# Minibinder design against a Flavobacteriaceae GIN domain protein

The target is a putative auto-transporter adhesin head GIN domain-containing protein from Flavobacteriaceae.

Target sequence: MKKLGLVILLLSISNYSIAQYKDDIIETIKVGGVTEVYFTHEPSKEKIQKIVSGKPAPEIIINYKDGLLEIDTKGEAQKEVVKVYVSSLNLKDIIVDDAAQFHSVNIIKVKSLSITVNDYAAADIMVDIEDLNIKMDGGDLDVYGQSKNLFILKGNDHERGTLNISELESNKL

Starting binder: MKKESISDAIEKKEKLREELLKVLEELDEVRREIFLLRQSLKYGDDETKEKIKKLLEYYEEEKKKLKEEIKEAKREMLKA

Predicted complex (target, then binder):
């Protein structure tokens, strides 16, 4: 049936695990494999909790160090996915690789944000920022909102990627 | 008088966020189905590949509809 959105393990897909991370500050999120990340920009709290949702049928790798949160899977992906719900007010860099998916569920309000999307990954974000840097070598990226400055670097060897900034107001360079 | 307008505004923003999350999760499911079907095209016989192509057409249209819903939901959130 429909997902209930309760994010706590009992109501969606069975065999979920919940992990809690000790560091409340996340500046970089790097996502790979077949993971699905839902990011919330929330008011300043020193405790940032991450909920890992999913059956560990592929090997799941979650590492945090010095503001960098890495989420990945090893081996060939099974049919199960890992859902991660994470919050921060200090996000600066987003890297989405493989077949991972990244979404902002509210408006990211920071000074500068970089987003890199590669391979078959997908992302969509809402921003209200000064500087947005986009780097793409594949994948799909949708950006909504506004930025004062916009810088785009796209790889020449991978032309399958789709960048949609029609809903982004910016001083395009 | 203490809460009608403030309480209504809070409820509206939370409802918009819940709606957006719901549609995003549906999009992710559809994208996953498309990815798996494309992998399956590598190994099927002609009859199976034809069935897979029809399913892909269905899911690509569902993806298109969901992306329009997400666009409208995000426009509403950006206005609030």
């Amino acid at each position: 049936m429909k997902k209930l959105g309760l994010v706590i393990l009992l109501l969606s897909i069975s065999n979920y695990s919940i992990a809690q991370y000790k560091d409340d500050i996340i500046e970089t999120i790097k996502v790979g494999g077949v993971t699905e990340v839902y990011f919330t920009h929330e008011p300043s709290k020193e405790k940032i909790q991450k909920i890992v949702s999913g059956k560990p049928a592929p090997e799941i790798i979650i590492n945090y160090k010095d503001g960098l949160l890495e989420i990945d899977t090893k081996g060939e992906a099974q049919k199960e996915v890992v859902k991660v719900y994470v919050s921060s007010l200090n996000l600066k860099d987003i890297i989405v690789d493989d077949a991972a998916q990244f979404h902002s569920v509210n408006i990211i309000k920071v000074k500068s944000l970089s987003i890199t999307v590669n391979d078959y990954a997908a992302a969509d974000i809402m921003v209200d920022i000064e500087d947005l840097n986009i780097k793409m070598d594949g994948g799909d990226l949708d950006v909504y909102g506004q930025s004062k400055n916009l810088f785009i670097l796209k790889g020449n060897d991978h032309e399958r990627g789709t960048l949609n900034i029609s809903e982004l107001e910016s001083n395009k360079l | 008088m203490k809460k009608e307008s403030i309480s209504d505004a809070i409820e509206k923003k939370e409802k918009l966020r819940e709606e957006l999350l719901k549609v995003l999760e549906e999009l992710d499911e559809v994208r996953r189905e498309i990815f798996l079907l494309r992998q399956s095209l590598k190994y099927g016989d002609d009859e199976t590949k034809e069935k897979i192509k029809k399913l892909l057409e269905y899911y690509e249209e569902e993806k298109k509809k969901l992306k329009e819903e997400i666009k409208e939901a995000k426009r509403e959130m950006l206005k609030a």

Every structure and every effect on binding described here is computed by a predictive model, and none is measured.

## Helix 1 and the target's strands

Trial 1, Asp28→Phe/Arg31→Phe, scores below the starting design, which remains the template. Binder Asp28 hydrogen-bonds to target Tyr38 and His103, despite lying near the like-charged Glu36. Phe28 keeps the packing but loses those bonds, while Phe31 brings a ring against target Asp140. Binder Arg32 also loses its salt bridge to Glu36. This polar patch may suit bulky rings poorly, though either edit could be responsible.

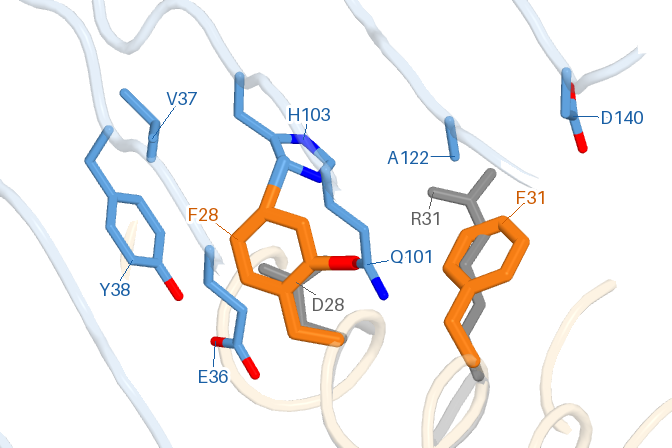
Asp28→Phe/Arg31→Phe near target Glu36, Tyr38, Gln101, His103 and Asp140, with old side chains gray, new ones orange and target residues blue. Dashes in these pictures mark polar contacts in a single prediction; the description keeps to bonds found in a majority of the models.

Trial 2, Leu24→Gln, is predicted to be tolerated, without a gain that would change the template. Like leucine, glutamine rests against target His103, and it adds hydrogen bonds to Asp124 and the Ser104 backbone. These may only repay the cost of stripping water from an amide.

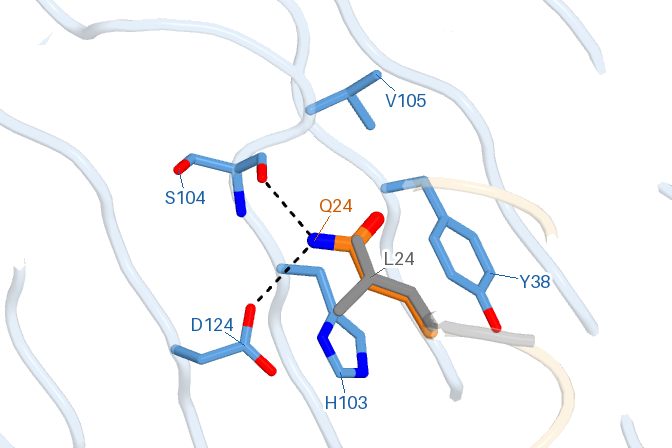
Leu24→Gln beside target His103, Ser104 and Asp124.

In trial 3, Leu20→Arg/Glu26→Arg underperforms in silico and is dropped. Binder Leu20 lies against Val105 in a target loop, which arginine only grazes. Position 26 has no stable contact in either form, so lost nonpolar packing at position 20 is the likelier cause.

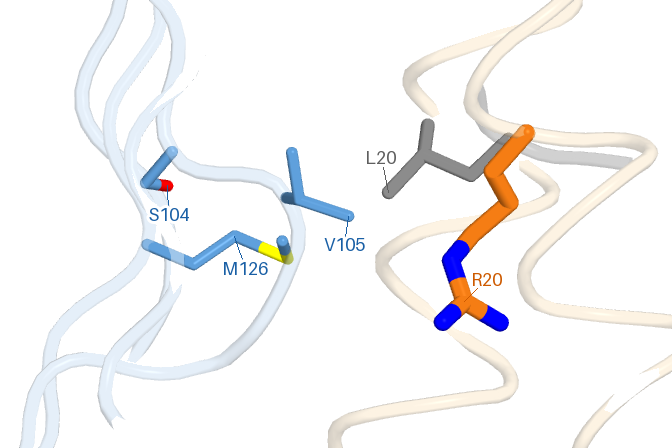
Leu20→Arg near target Ser104, Val105 and Met126.

Trial 4, Leu24→Phe/Glu25→Pro, is predicted to boost binding greatly and becomes the template. Phe24 reaches beyond target His103 to Val105 and Asp124, while Pro25 gives up glutamate's hydrogen bond to Tyr85 and only brushes Tyr38 and Lys83. Binder Arg31 and Lys63 gain salt bridges to target Asp124 and Asp140, respectively. The ring's broader coverage plausibly helps, but its effect cannot be separated from that of proline, which usually strains a helix.

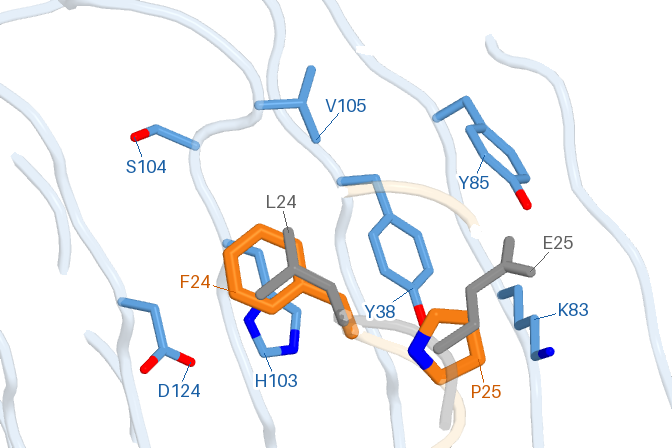
Leu24→Phe/Glu25→Pro with target Tyr38, Lys83, Tyr85, His103, Val105 and Asp124.

## The flanks of the interface

Trial 5, Asp28→Asn/Leu78→Phe, scores level with the template and is not kept. Asn28 replaces the charge repulsion with a hydrogen bond to target Glu36, and Phe78, on helix 2, adds target Met126 to leucine's partners. Binder Lys74 switches its salt bridge from Asp124 to Asp142, while binder Lys67 and Arg75 lose theirs. The gains and losses may cancel.

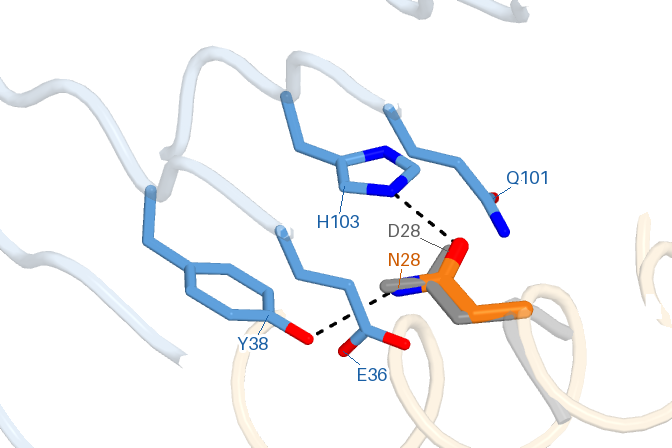
Asp28→Asn among target Glu36, Tyr38, Gln101 and His103.

Trial 6, Gln39→Ile, is predicted to be severely damaging, so the template stands. Glutamine makes only a glancing contact with target Tyr120, and isoleucine has no lasting partner. So small a change in contacts does not explain the loss.

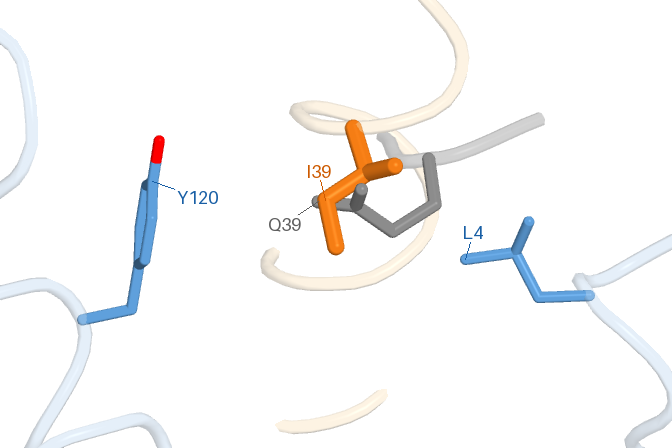
Gln39→Ile with target Leu4 and Tyr120.

With Glu33→Asp/Lys71→Met, trial 7 scores far below the template and is discarded. Neither residue at binder position 33 engages the target steadily. Met71 keeps lysine's contact with target Tyr144 and adds Glu167, while binder Leu20 loses its packing on Val105. Aspartate's poorer fit to helices could contribute, but the cause is unresolved.

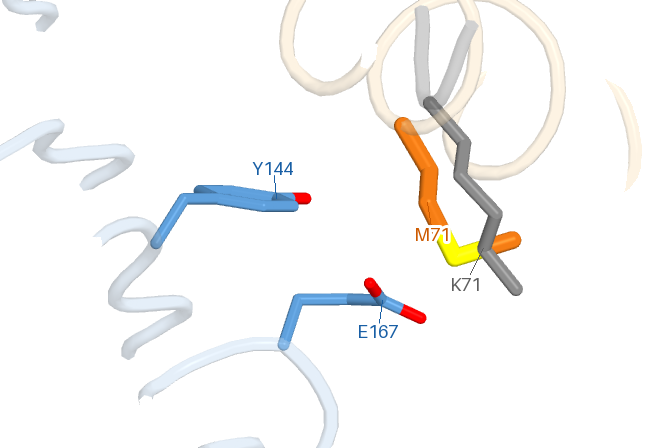
Lys71→Met beside target Tyr144 and Glu167.

Trial 8, Pro25→Arg/Leu36→Ile, is predicted to destabilize the complex sharply and is rejected. Arg25 presses against target Lys83, which proline only skims, bringing positive charges together. Ile36 meets target Ala77 and Gln78, where leucine has no steady partner. Binder Lys74 loses its salt bridge to Asp124, and binder Met77 leaves Ile107. Charge repulsion or a shifted helix could account for the result.

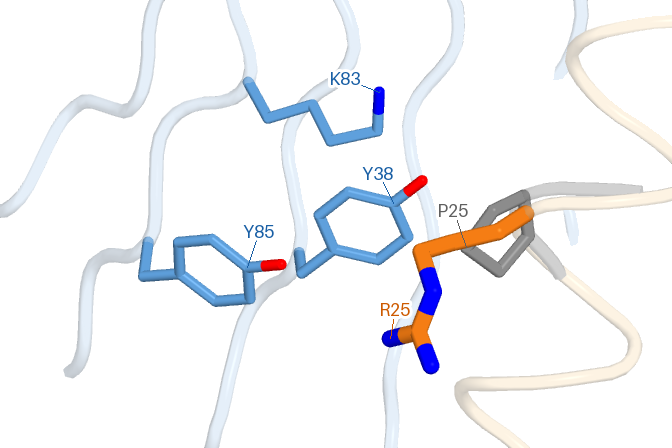
Pro25→Arg near target Tyr38, Lys83 and Tyr85.

## The Met126 and Val105 patch and its surroundings

Trial 9, Lys74→Ala, outperforms the template in silico and replaces it. Alanine gives up the salt bridge to target Asp124 but still packs against Met126 and Tyr144. Binder Leu20 now reaches Met126 and binder Ile70 reaches Tyr144, although Lys63 loses its bridge to Asp140. The short side chain probably lets the helices settle against this nonpolar surface, outweighing the lost charge pairs.

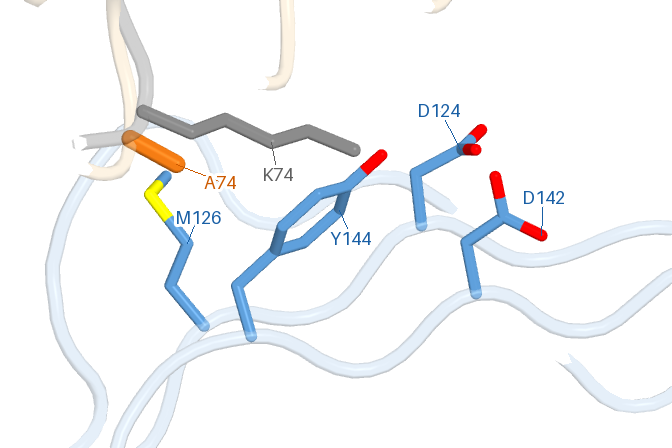
Lys74→Ala with target Asp124, Met126, Asp142 and Tyr144.

In trial 10, Leu20→Met/Leu21→Asp is predicted to diminish binding heavily and is dropped. Met20 keeps target Met126 but loses Val105, and Asp21 abandons Tyr38 and scarcely reaches Val105. Salt bridges gained by binder Lys63 and Lys71 do not compensate. As in trial 3, placing a charge here coincides with lost packing, suggesting that this surface prefers hydrophobic partners.

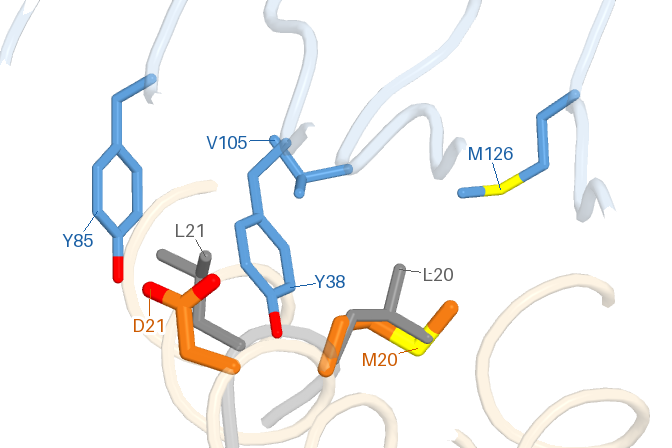
Leu20→Met/Leu21→Asp facing target Tyr38, Tyr85, Val105 and Met126.

Trial 11, Lys51→Phe, leaves predicted binding about the same and is not adopted. This helix 2 position makes no stable target contact with either side chain. A like-charge approach between binder Lys13 and target Lys109 disappears without evident benefit.

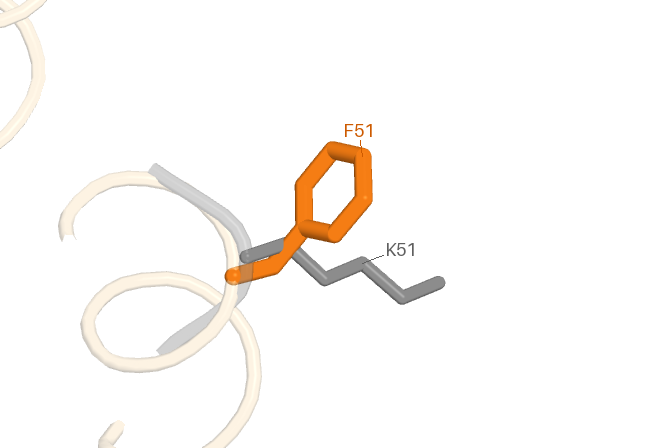
Lys51→Phe, with no target residue close enough to be drawn.

Trial 12, Arg17→Ile, is neutral in silico, and the template keeps arginine. Isoleucine forfeits the salt bridge to target Glu42, retains Val105 and adds Asn106. Packing on this loop apparently substitutes for the charge pair.

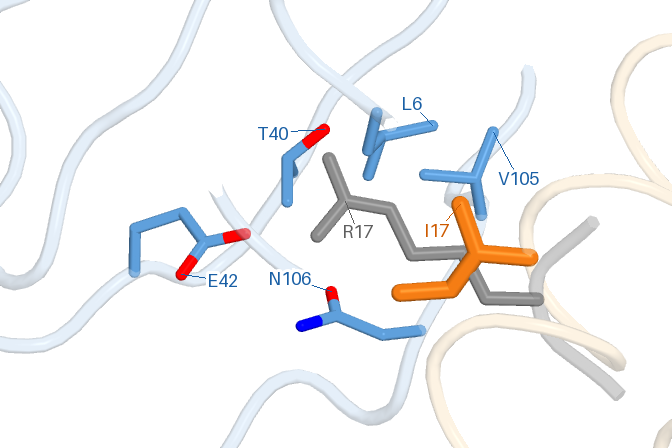
Arg17→Ile near target Thr40, Glu42, Val105 and Asn106.

## The acidic rim and adjoining loops

Trial 13, Asp28→Ala/Lys71→Ala, is predicted to be advantageous and becomes the template. Ala28 removes the repulsion with target Glu36 and keeps the backbone hydrogen bond to Gln101, while surrendering the bonds to Tyr38 and His103. Ala71 touches target Tyr144 as well as Glu167. Binder Phe24 gains Met126, and Arg31 gains a salt bridge to Asp142. The larger replacements tried at these positions bring no gain, so small size may permit closer seating, though all were tested in pairs.

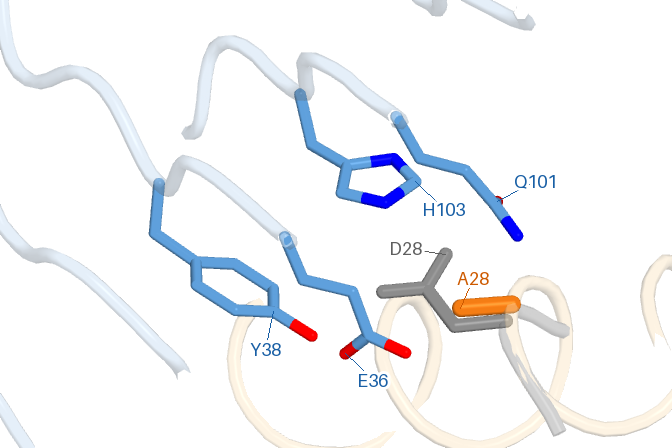
Asp28→Ala among target Glu36, Tyr38, Gln101 and His103.

Trial 14, Lys13→Glu/Lys64→Ala, scores on a par with the template and is set aside. Neither binder lysine has a steady partner. Glu13 merely grazes target Asn106 and Ala64 stays clear, consistent with both positions being peripheral.

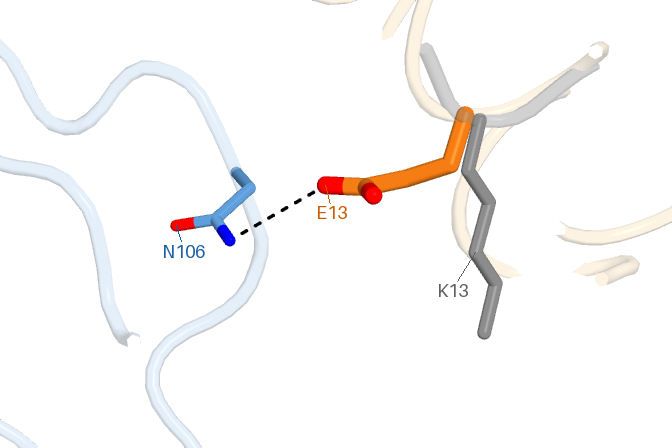
Lys13→Glu near target Asn106.

In trial 15, Arg17→Ile/Glu33→Gln is predicted to be tolerated but offers no improvement, and is not kept. Ile17 again trades target Glu42, and here Thr40, for Asn106. Gln33 loses the salt bridge that glutamate now makes to target Lys79. Neither bridge appears essential.

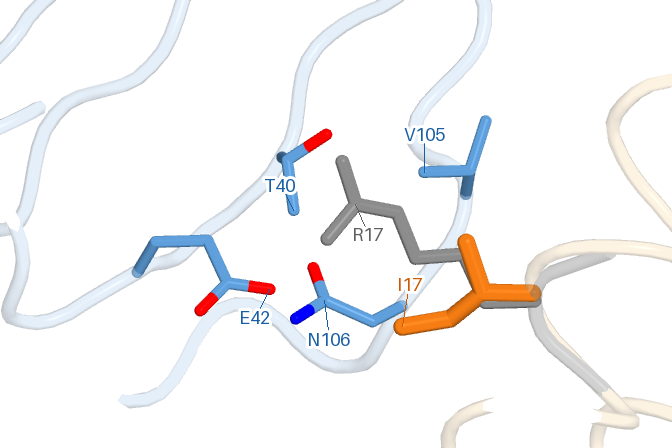
Arg17→Ile with target Thr40, Glu42, Val105 and Asn106.

## What the target wants from a binder

The best design is the template from trial 13. It carries Leu24→Phe/Glu25→Pro/Asp28→Ala/Lys71→Ala/Lys74→Ala and scores far above the start, with a confidently predicted interface.

Final binder: MKKESISDAIEKKEKLREELLKVFPELAEVRREIFLLRQSLKYGDDETKEKIKKLLEYYEEEKKKLKEEIAEAAREMLKA

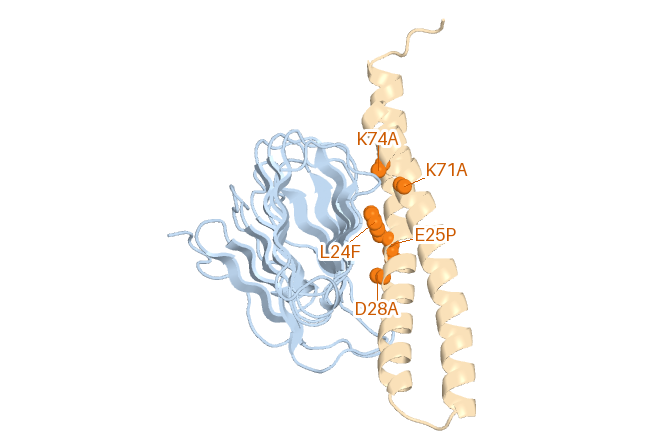
The final complex, with the target pale blue, the binder pale orange and side chains that differ from the start shown as orange spheres.

The predictions favor a hydrophobic center on helix 1. Binder Leu20 and Leu21 cover target Val105 and, between them, Tyr38, Tyr85 and Met126. Aromatic Phe24, introduced together with Pro25, spans much of this surface and His103. On helix 2, binder Ile70, Met77 and Leu78 extend the packing to target Tyr144, Asn106 and Ile107.

Small side chains are favored at binder position 74, facing Met126 and Tyr144, and probably at 28 and 71. Only Lys74→Ala is shown to help on its own.

Around this center, basic residues complement the target's acids: binder Arg31 meets Asp124, Asp140 and Asp142, Lys67 shares the latter pair, Arg32 meets Glu36, and Arg75 meets Glu167. Salt bridges are not all worth keeping, since those at binder positions 17, 33 and 74 can go without a predicted net loss.

On evidence from paired edits, the predictions discourage charges at binder positions 20 and 21, phenylalanines at 28 and 31 together, Pro25→Arg/Leu36→Ile and Glu33→Asp/Lys71→Met. They also favor keeping Gln39, whose replacement by isoleucine is very costly despite its slight contact with the target.